Shaping a minibinder against a DUF6894 protein

An isoleucine sits near the start of a target helix, a greasy side chain directly after two acidic aspartates. It marks one end of a site on a DUF6894 domain-containing protein, which continues across a strand to a proline and a valine near the end of the chain. The binder is a helical minibinder of 83 residues. Every structure and every verdict on binding here comes from computation, and none from experiment.

Target sequence: MPRYHFDLVDSKTVADEGGAELPDDIMALDVAEEIARRLLAERPELRNRHFSILVTNEEGEEIGKVPLDVLH

Starting binder: SVREVARRMKRAADLYEEVRNAESLEEKIRLARQLAREYEALIKIAKRAEPENREKFERWRRFAGLLLAAAEREVEAEIARLQ

Folding the sequences together gives this model.
Amino acid sequence: MPRYHFDLVDSKTVADEGGAELPDDIMALDVAEEIARRLLAERPELRNRHFSILVTNEEGEEIGKVPLDVLH
Amino acid sequence: SVREVARRMKRAADLYEEVRNAESLEEKIRLARQLAREYEALIKIAKRAEPENREKFERWRRFAGLLLAAAEREVEAEIARLQ
């Protein structure tokens, strides 16, 4: 099962949010959204800092991003 | 068509970031139109999805709708700044 990595990123910073083995890229995006929503619930100030959850695969390829500022 | 949905979602998120970063109203509008086209494509994919994929493709179609709405707000904010 493919492995994915999740980072909280903006223009200057990278904070590791962990990894998981997931069946496909869409499930990886689902997990990224869940991480983003959890972070916003715990730290609402992140919404205004242009952060995203960056999803990469084991090969280092960017699968996608989930911007925090679009979530409600 | 899981890979196509993922590719289009990545493109949509990248386009949203580009709308936010664009320096001119004309460029923001152009990029928002491209994002709208990605959203329309996702609507079509979700409508024809197999039952096992329908809920997850609809969820991501909805998220692309959030990206498009945010891009449209960026365009409207830029119009207001120029007036």

The binder meets the target with helix 1, which makes contacts from V2 to R20, and helix 3, which makes them from K56 to L67. Each variant is built from and compared with the reference, meaning the best design so far. Changes are always in the binder, and target residues are identified as such.

Problem: Binder W60, in helix 3, rests on target L29 and D30 and hydrogen bonds to the latter. What does W60R do?

Solution: The calculation strongly disfavors it and finds no reliable pose. Arginine could pair with an aspartate, but probably makes a poor cover for the nonpolar target L29.

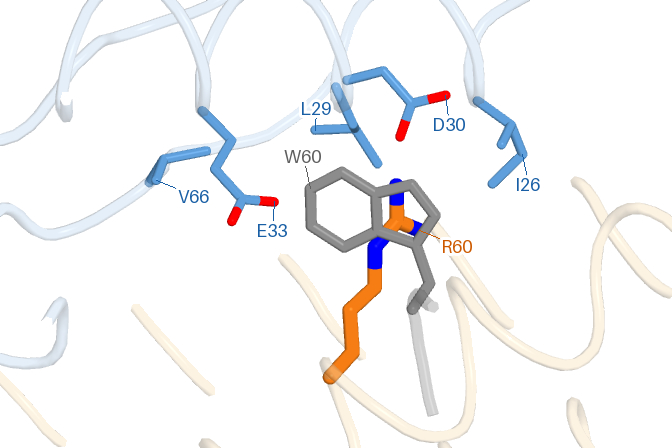
W60R laid onto the reference pose, with the old side chain gray, the new one orange, and target I26, L29, D30, E33 and V66 blue. These views use one predicted model apiece and draw its polar contacts as dashes; the description keeps to bonds found in a majority of the models.

Problem: In helix 1, R20 hydrogen bonds to target H50 and forms a salt bridge with target D69. In helix 3, R59 pairs with target D30. How do R20M and R59F fare together?

Solution: Computed binding drops sharply, and the binder's placement becomes uncertain. Removing positive partners from an acidic surface is a plausible cause, though neither change is tested alone.

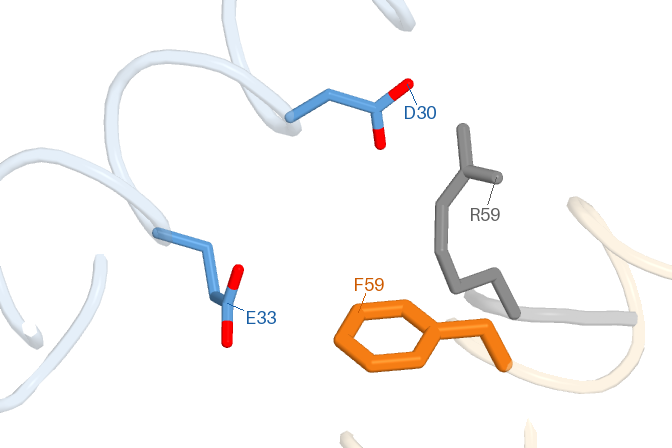
R59F beside target D30 and E33.

Problem: Along helix 1, V2 touches target D24 and I26, while K10 lies against target E62, I63 and G64. What follows from V2Q with K10W?

Solution: This variant is expected to be a much weaker binder, and its pose is unresolved. Glutamine may suit the target isoleucine poorly, or tryptophan may fit badly along the strand.

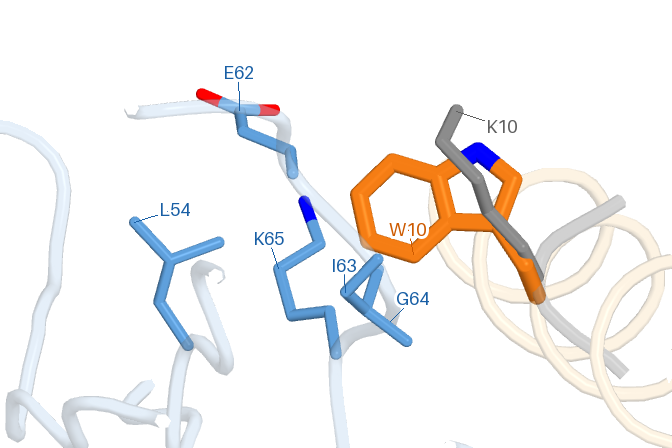
K10W with target L54 and E62 through K65.

Problem: W60K puts lysine where tryptophan covers target L29 and D30. How does it compare?

Solution: The predicted effect is negative, with no trustworthy pose to inspect. As with arginine, a charged tip may be unwelcome beside the target leucine.

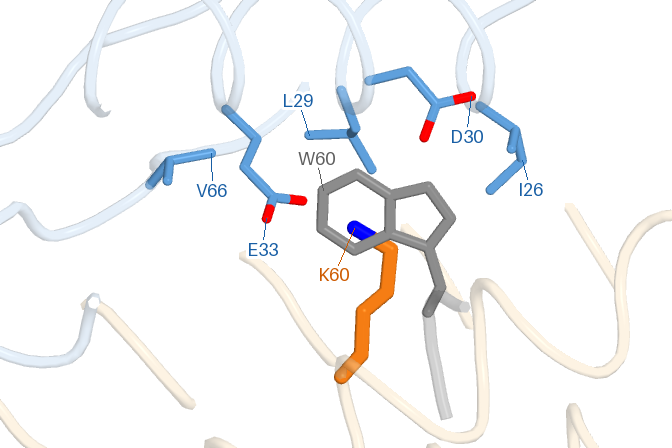
W60K laid onto the reference pose, near target I26, L29 and D30.

Problem: A13, in the middle of helix 1, touches only target K65. What happens with A13M?

Solution: Computed binding goes up by a large margin, and this variant becomes the reference. M13 reaches target L29, G64, K65, V66 and P67, while binder K10 gives up target G64. The long, flexible side chain appears to fill a nonpolar space between the target's helix and strand that alanine leaves empty.

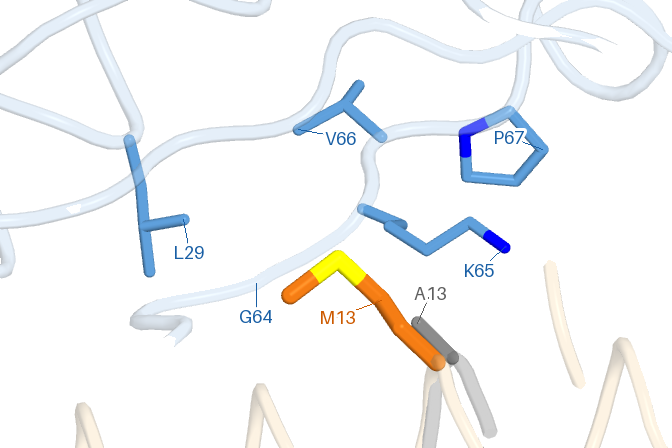
A13M among target L29 and G64 through P67.

Problem: W60 sits on target L29 and D30, and A70, farther along helix 3, only grazes target V70. What about W60Y with A70V?

Solution: The pair is predicted to be highly damaging, and no dependable pose emerges. Tyrosine's polar hydroxyl may sit badly near the leucine, but the valine could also contribute.

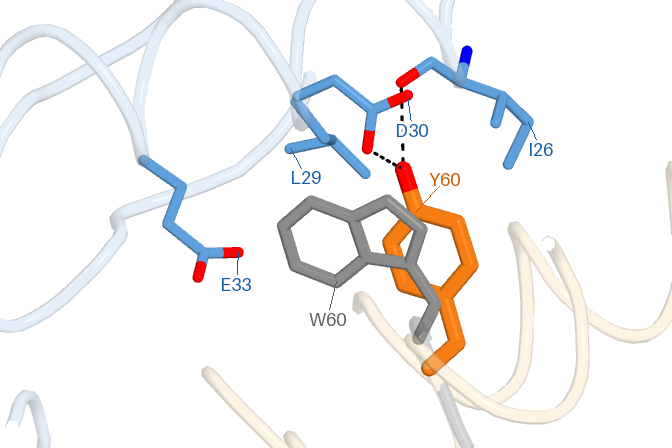
W60Y with target I26, L29, D30 and E33.

Problem: L66 in helix 3 makes only glancing contact with target V70 and H72. Does L66F matter?

Solution: It is predicted to be tolerated, with essentially no change, so the reference keeps leucine. F66 merely brushes target V70, suggesting that extra nonpolar bulk finds little to bury here.

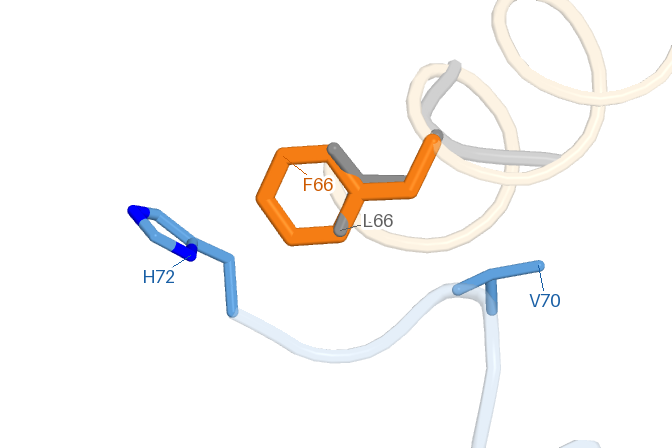
L66F near target V70 and H72.

Problem: With M13 in place, W60 still meets target L29 and D30. What does W60K do in this setting?

Solution: It is heavily disfavored by the calculation, and again the binder cannot be placed with confidence. The added packing from M13 does not seem to compensate for lysine here.

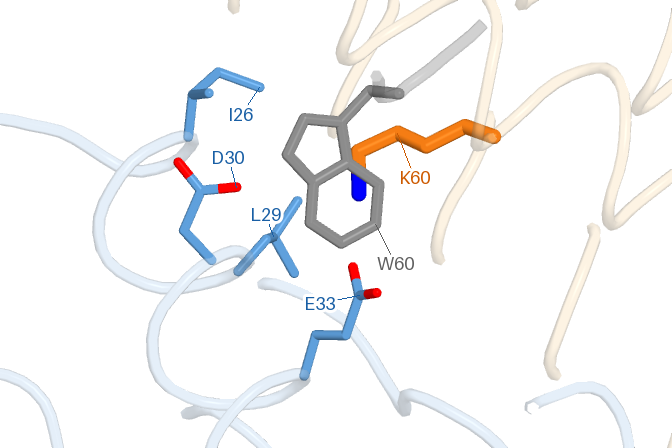
W60K laid onto the reference pose, with target I26, L29, D30 and E33.

Problem: L67 in helix 3 leans on target P67 and V70. How does L67Q fare?

Solution: Computed binding goes down. Q67 keeps contact with the valine but loses the proline, probably because a polar amide matches this hydrophobic patch less well than leucine does.

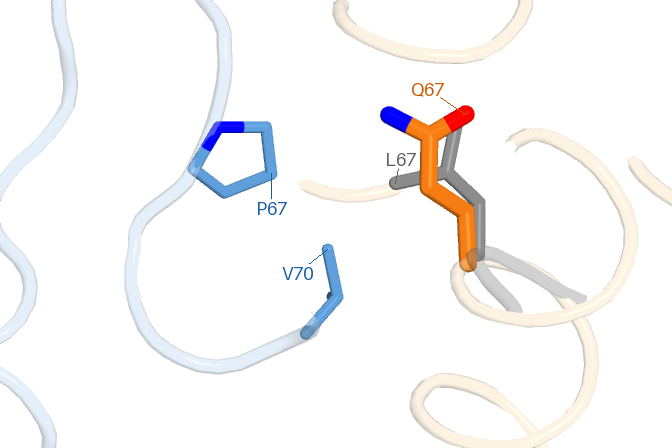
L67Q beside target P67 and V70.

Problem: W60 covers target L29 and D30, and L66 skims target V70 and H72. What comes of W60Y with L66M?

Solution: The predicted effect is strongly negative. Y60 touches target I26 in place of tryptophan's partners, and M66 hardly reaches target E33 and V70. Binder V2 and V5 lose their contacts, while binder R20 and E74 approach target D69, the latter bringing like charges together. The binder seems to shift, with neither change clearly responsible.

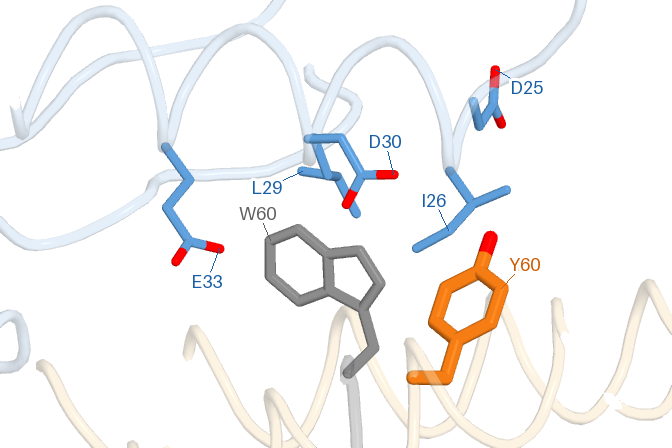
W60Y with target D25, I26, L29, D30 and E33.

Problem: K10 lies along target E62 and I63, and F63 in helix 3 nestles against target V66, P67, V70 and L71. What do K10M and F63L do together?

Solution: A far weaker binder is expected, with no well-defined pose. Leucine may cover less of the patch than the ring does, and methionine removes a positive charge near a glutamate. Either could matter.

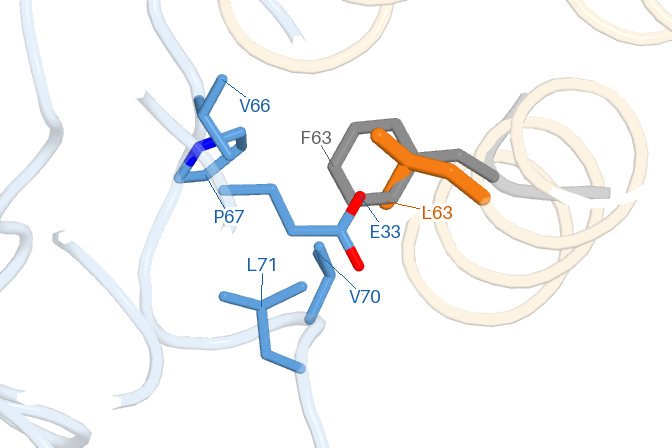
F63L among target V66, P67, V70 and L71.

Problem: In the reference, R20 rests against target H50 and hydrogen bonds to it. What if R20E reverses its charge?

Solution: The calculation disfavors the change. E20 still hydrogen bonds to the histidine, but it lies close to target D69, so repulsion between the acids is the likely cost.

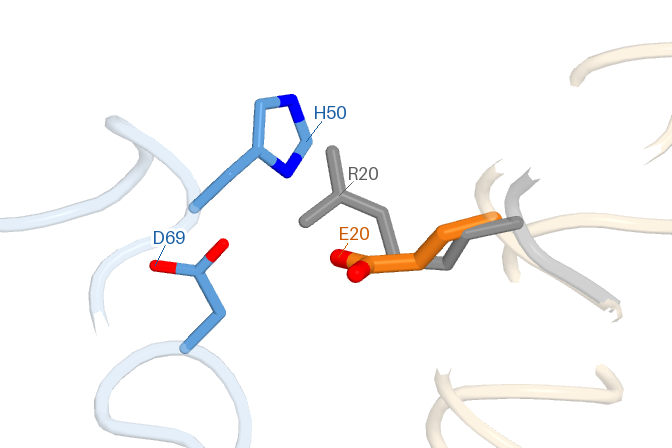
R20E with target H50 and D69.

Problem: W60 contacts target L29 and hydrogen bonds to target D30, while L66 scarcely meets target V70 and H72. How does W60M with L66R compare?

Solution: The pair is predicted to be advantageous, and both changes join M13 in the reference. M60 settles on target I26 and L29, without the hydrogen bond. R66 forms a salt bridge with target E33, touches target V70 and hydrogen bonds to its backbone, despite the like charge of nearby target R37. Binder F57 gains target I26, while binder A6 loses it and F63 loses target L71. Methionine plausibly preserves nonpolar cover as arginine adds polar links, but the credit cannot be divided.

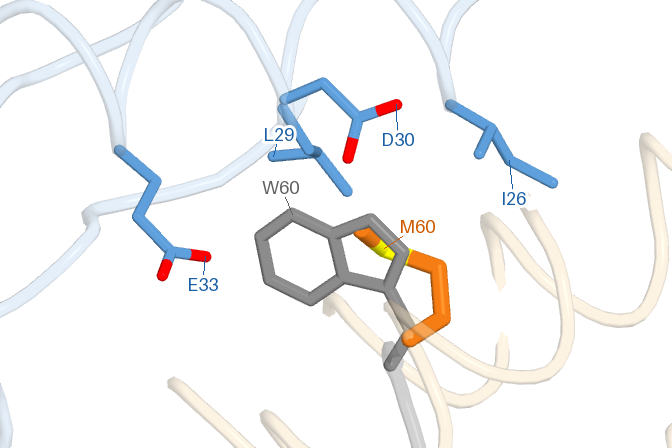
W60M with target I26, L29, D30 and E33.

Problem: A6 in helix 1 sits against target D25, and F57 in helix 3 against target I26. What is the effect of A6R with F57L?

Solution: Computed binding falls steeply. R6 forms salt bridges with target D25 and E61 and touches target I26 and I63, and binder A70 gains target V70. However, L57 has no lasting contact, V2 loses target D24, and F63 loses target P67. The lost packing may outweigh the new charge pairs.

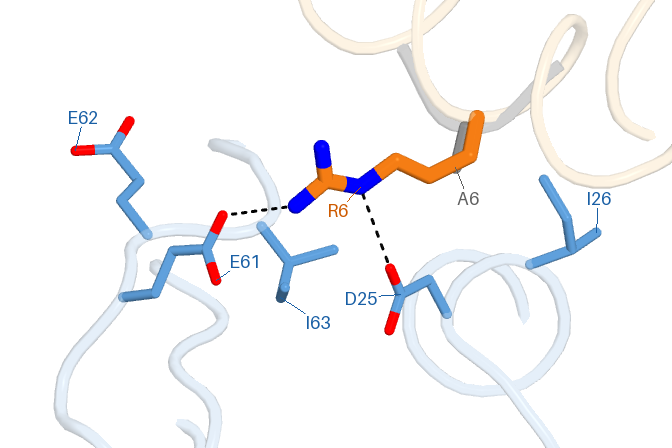
A6R with target D25, I26 and E61 through I63.

Problem: L67 still rests on target P67 and V70. What does L67G do?

Solution: The change is predicted to be severely damaging, and the pose is left in doubt. Glycine offers no side chain to that patch and may also loosen helix 3.

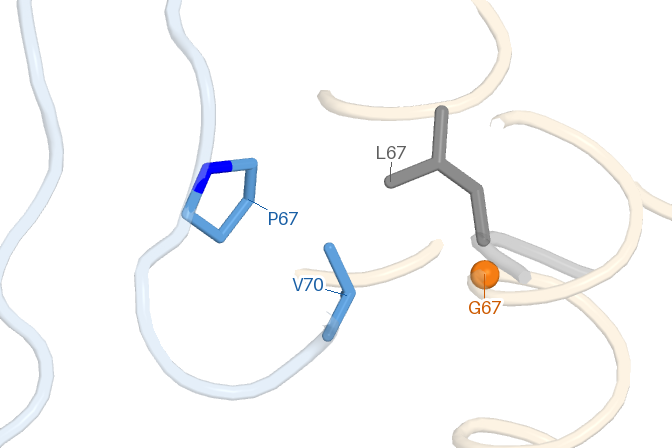
L67G beside target P67 and V70.

Problem: M13 contacts target L29, G64, K65 and V66, whereas R73 in helix 3 has no consistent target partner. How do M13G and R73E fare?

Solution: The calculation disfavors them by a wide margin. Neither new residue holds a contact, and binder F63 loses target P67. Emptying the space that methionine fills is the likelier cause, given the result for A13M, though R73E is not tested separately.

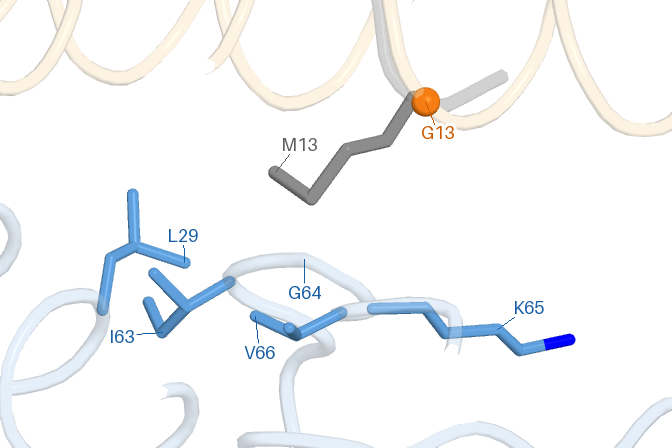
M13G with target L29 and I63 through V66.

Problem: K10 runs alongside target E62 and I63. What happens with K10V?

Solution: This variant is expected to bind much more weakly, and it has no convincing pose. Lysine's reach and positive charge may both help near the glutamate, which would also fit the tryptophan and methionine variants.

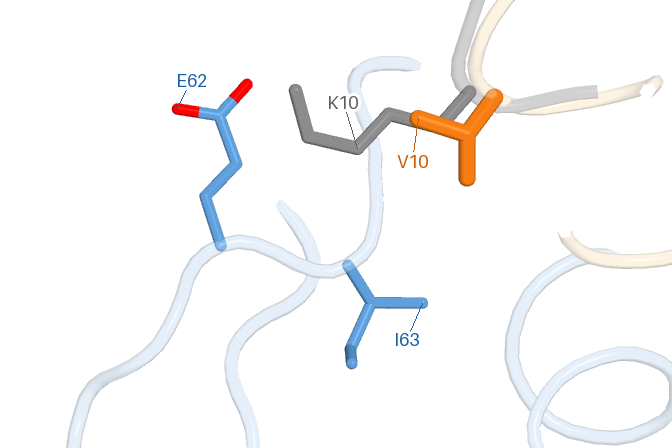
K10V near target E62 and I63.

The best design overall carries A13M, W60M and L66R. The calculation strongly favors it over the starting binder and models its interface with confidence.

Final binder: SVREVARRMKRAMDLYEEVRNAESLEEKIRLARQLAREYEALIKIAKRAEPENREKFERMRRFAGRLLAAAEREVEAEIARLQ

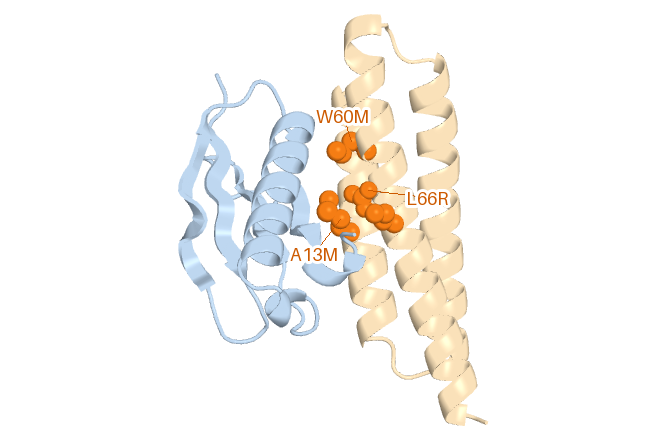
The final complex, with the target pale blue, the binder pale orange, and the side chains changed by A13M, W60M and L66R as orange spheres.

For this target, the predictions favor a well-filled nonpolar center. Binder position 13 gives the clearest lesson, with methionine spanning target L29 and the strand from G64 to V66. Leucine at 67 covers target P67 and V70 and is preferred to glutamine or glycine. Position 60 takes tryptophan or, alongside R66, methionine, both of which touch target L29. The binder's aromatic Y16, F57 and F63 extend this packing, though their individual contributions are not isolated.

Around that center, the predictions favor long, positive side chains facing a largely acidic rim: K10 by target E62, R20 by target H50 and D69, R59 by target D30, and R66 by target E33. The evidence for the last two comes only from paired changes. The choices to avoid, according to the calculation, are arginine, lysine and probably tyrosine at 60, an acid at 20, valine at 10, glycine at the central packing positions, and new salt bridges that come at the expense of existing packing.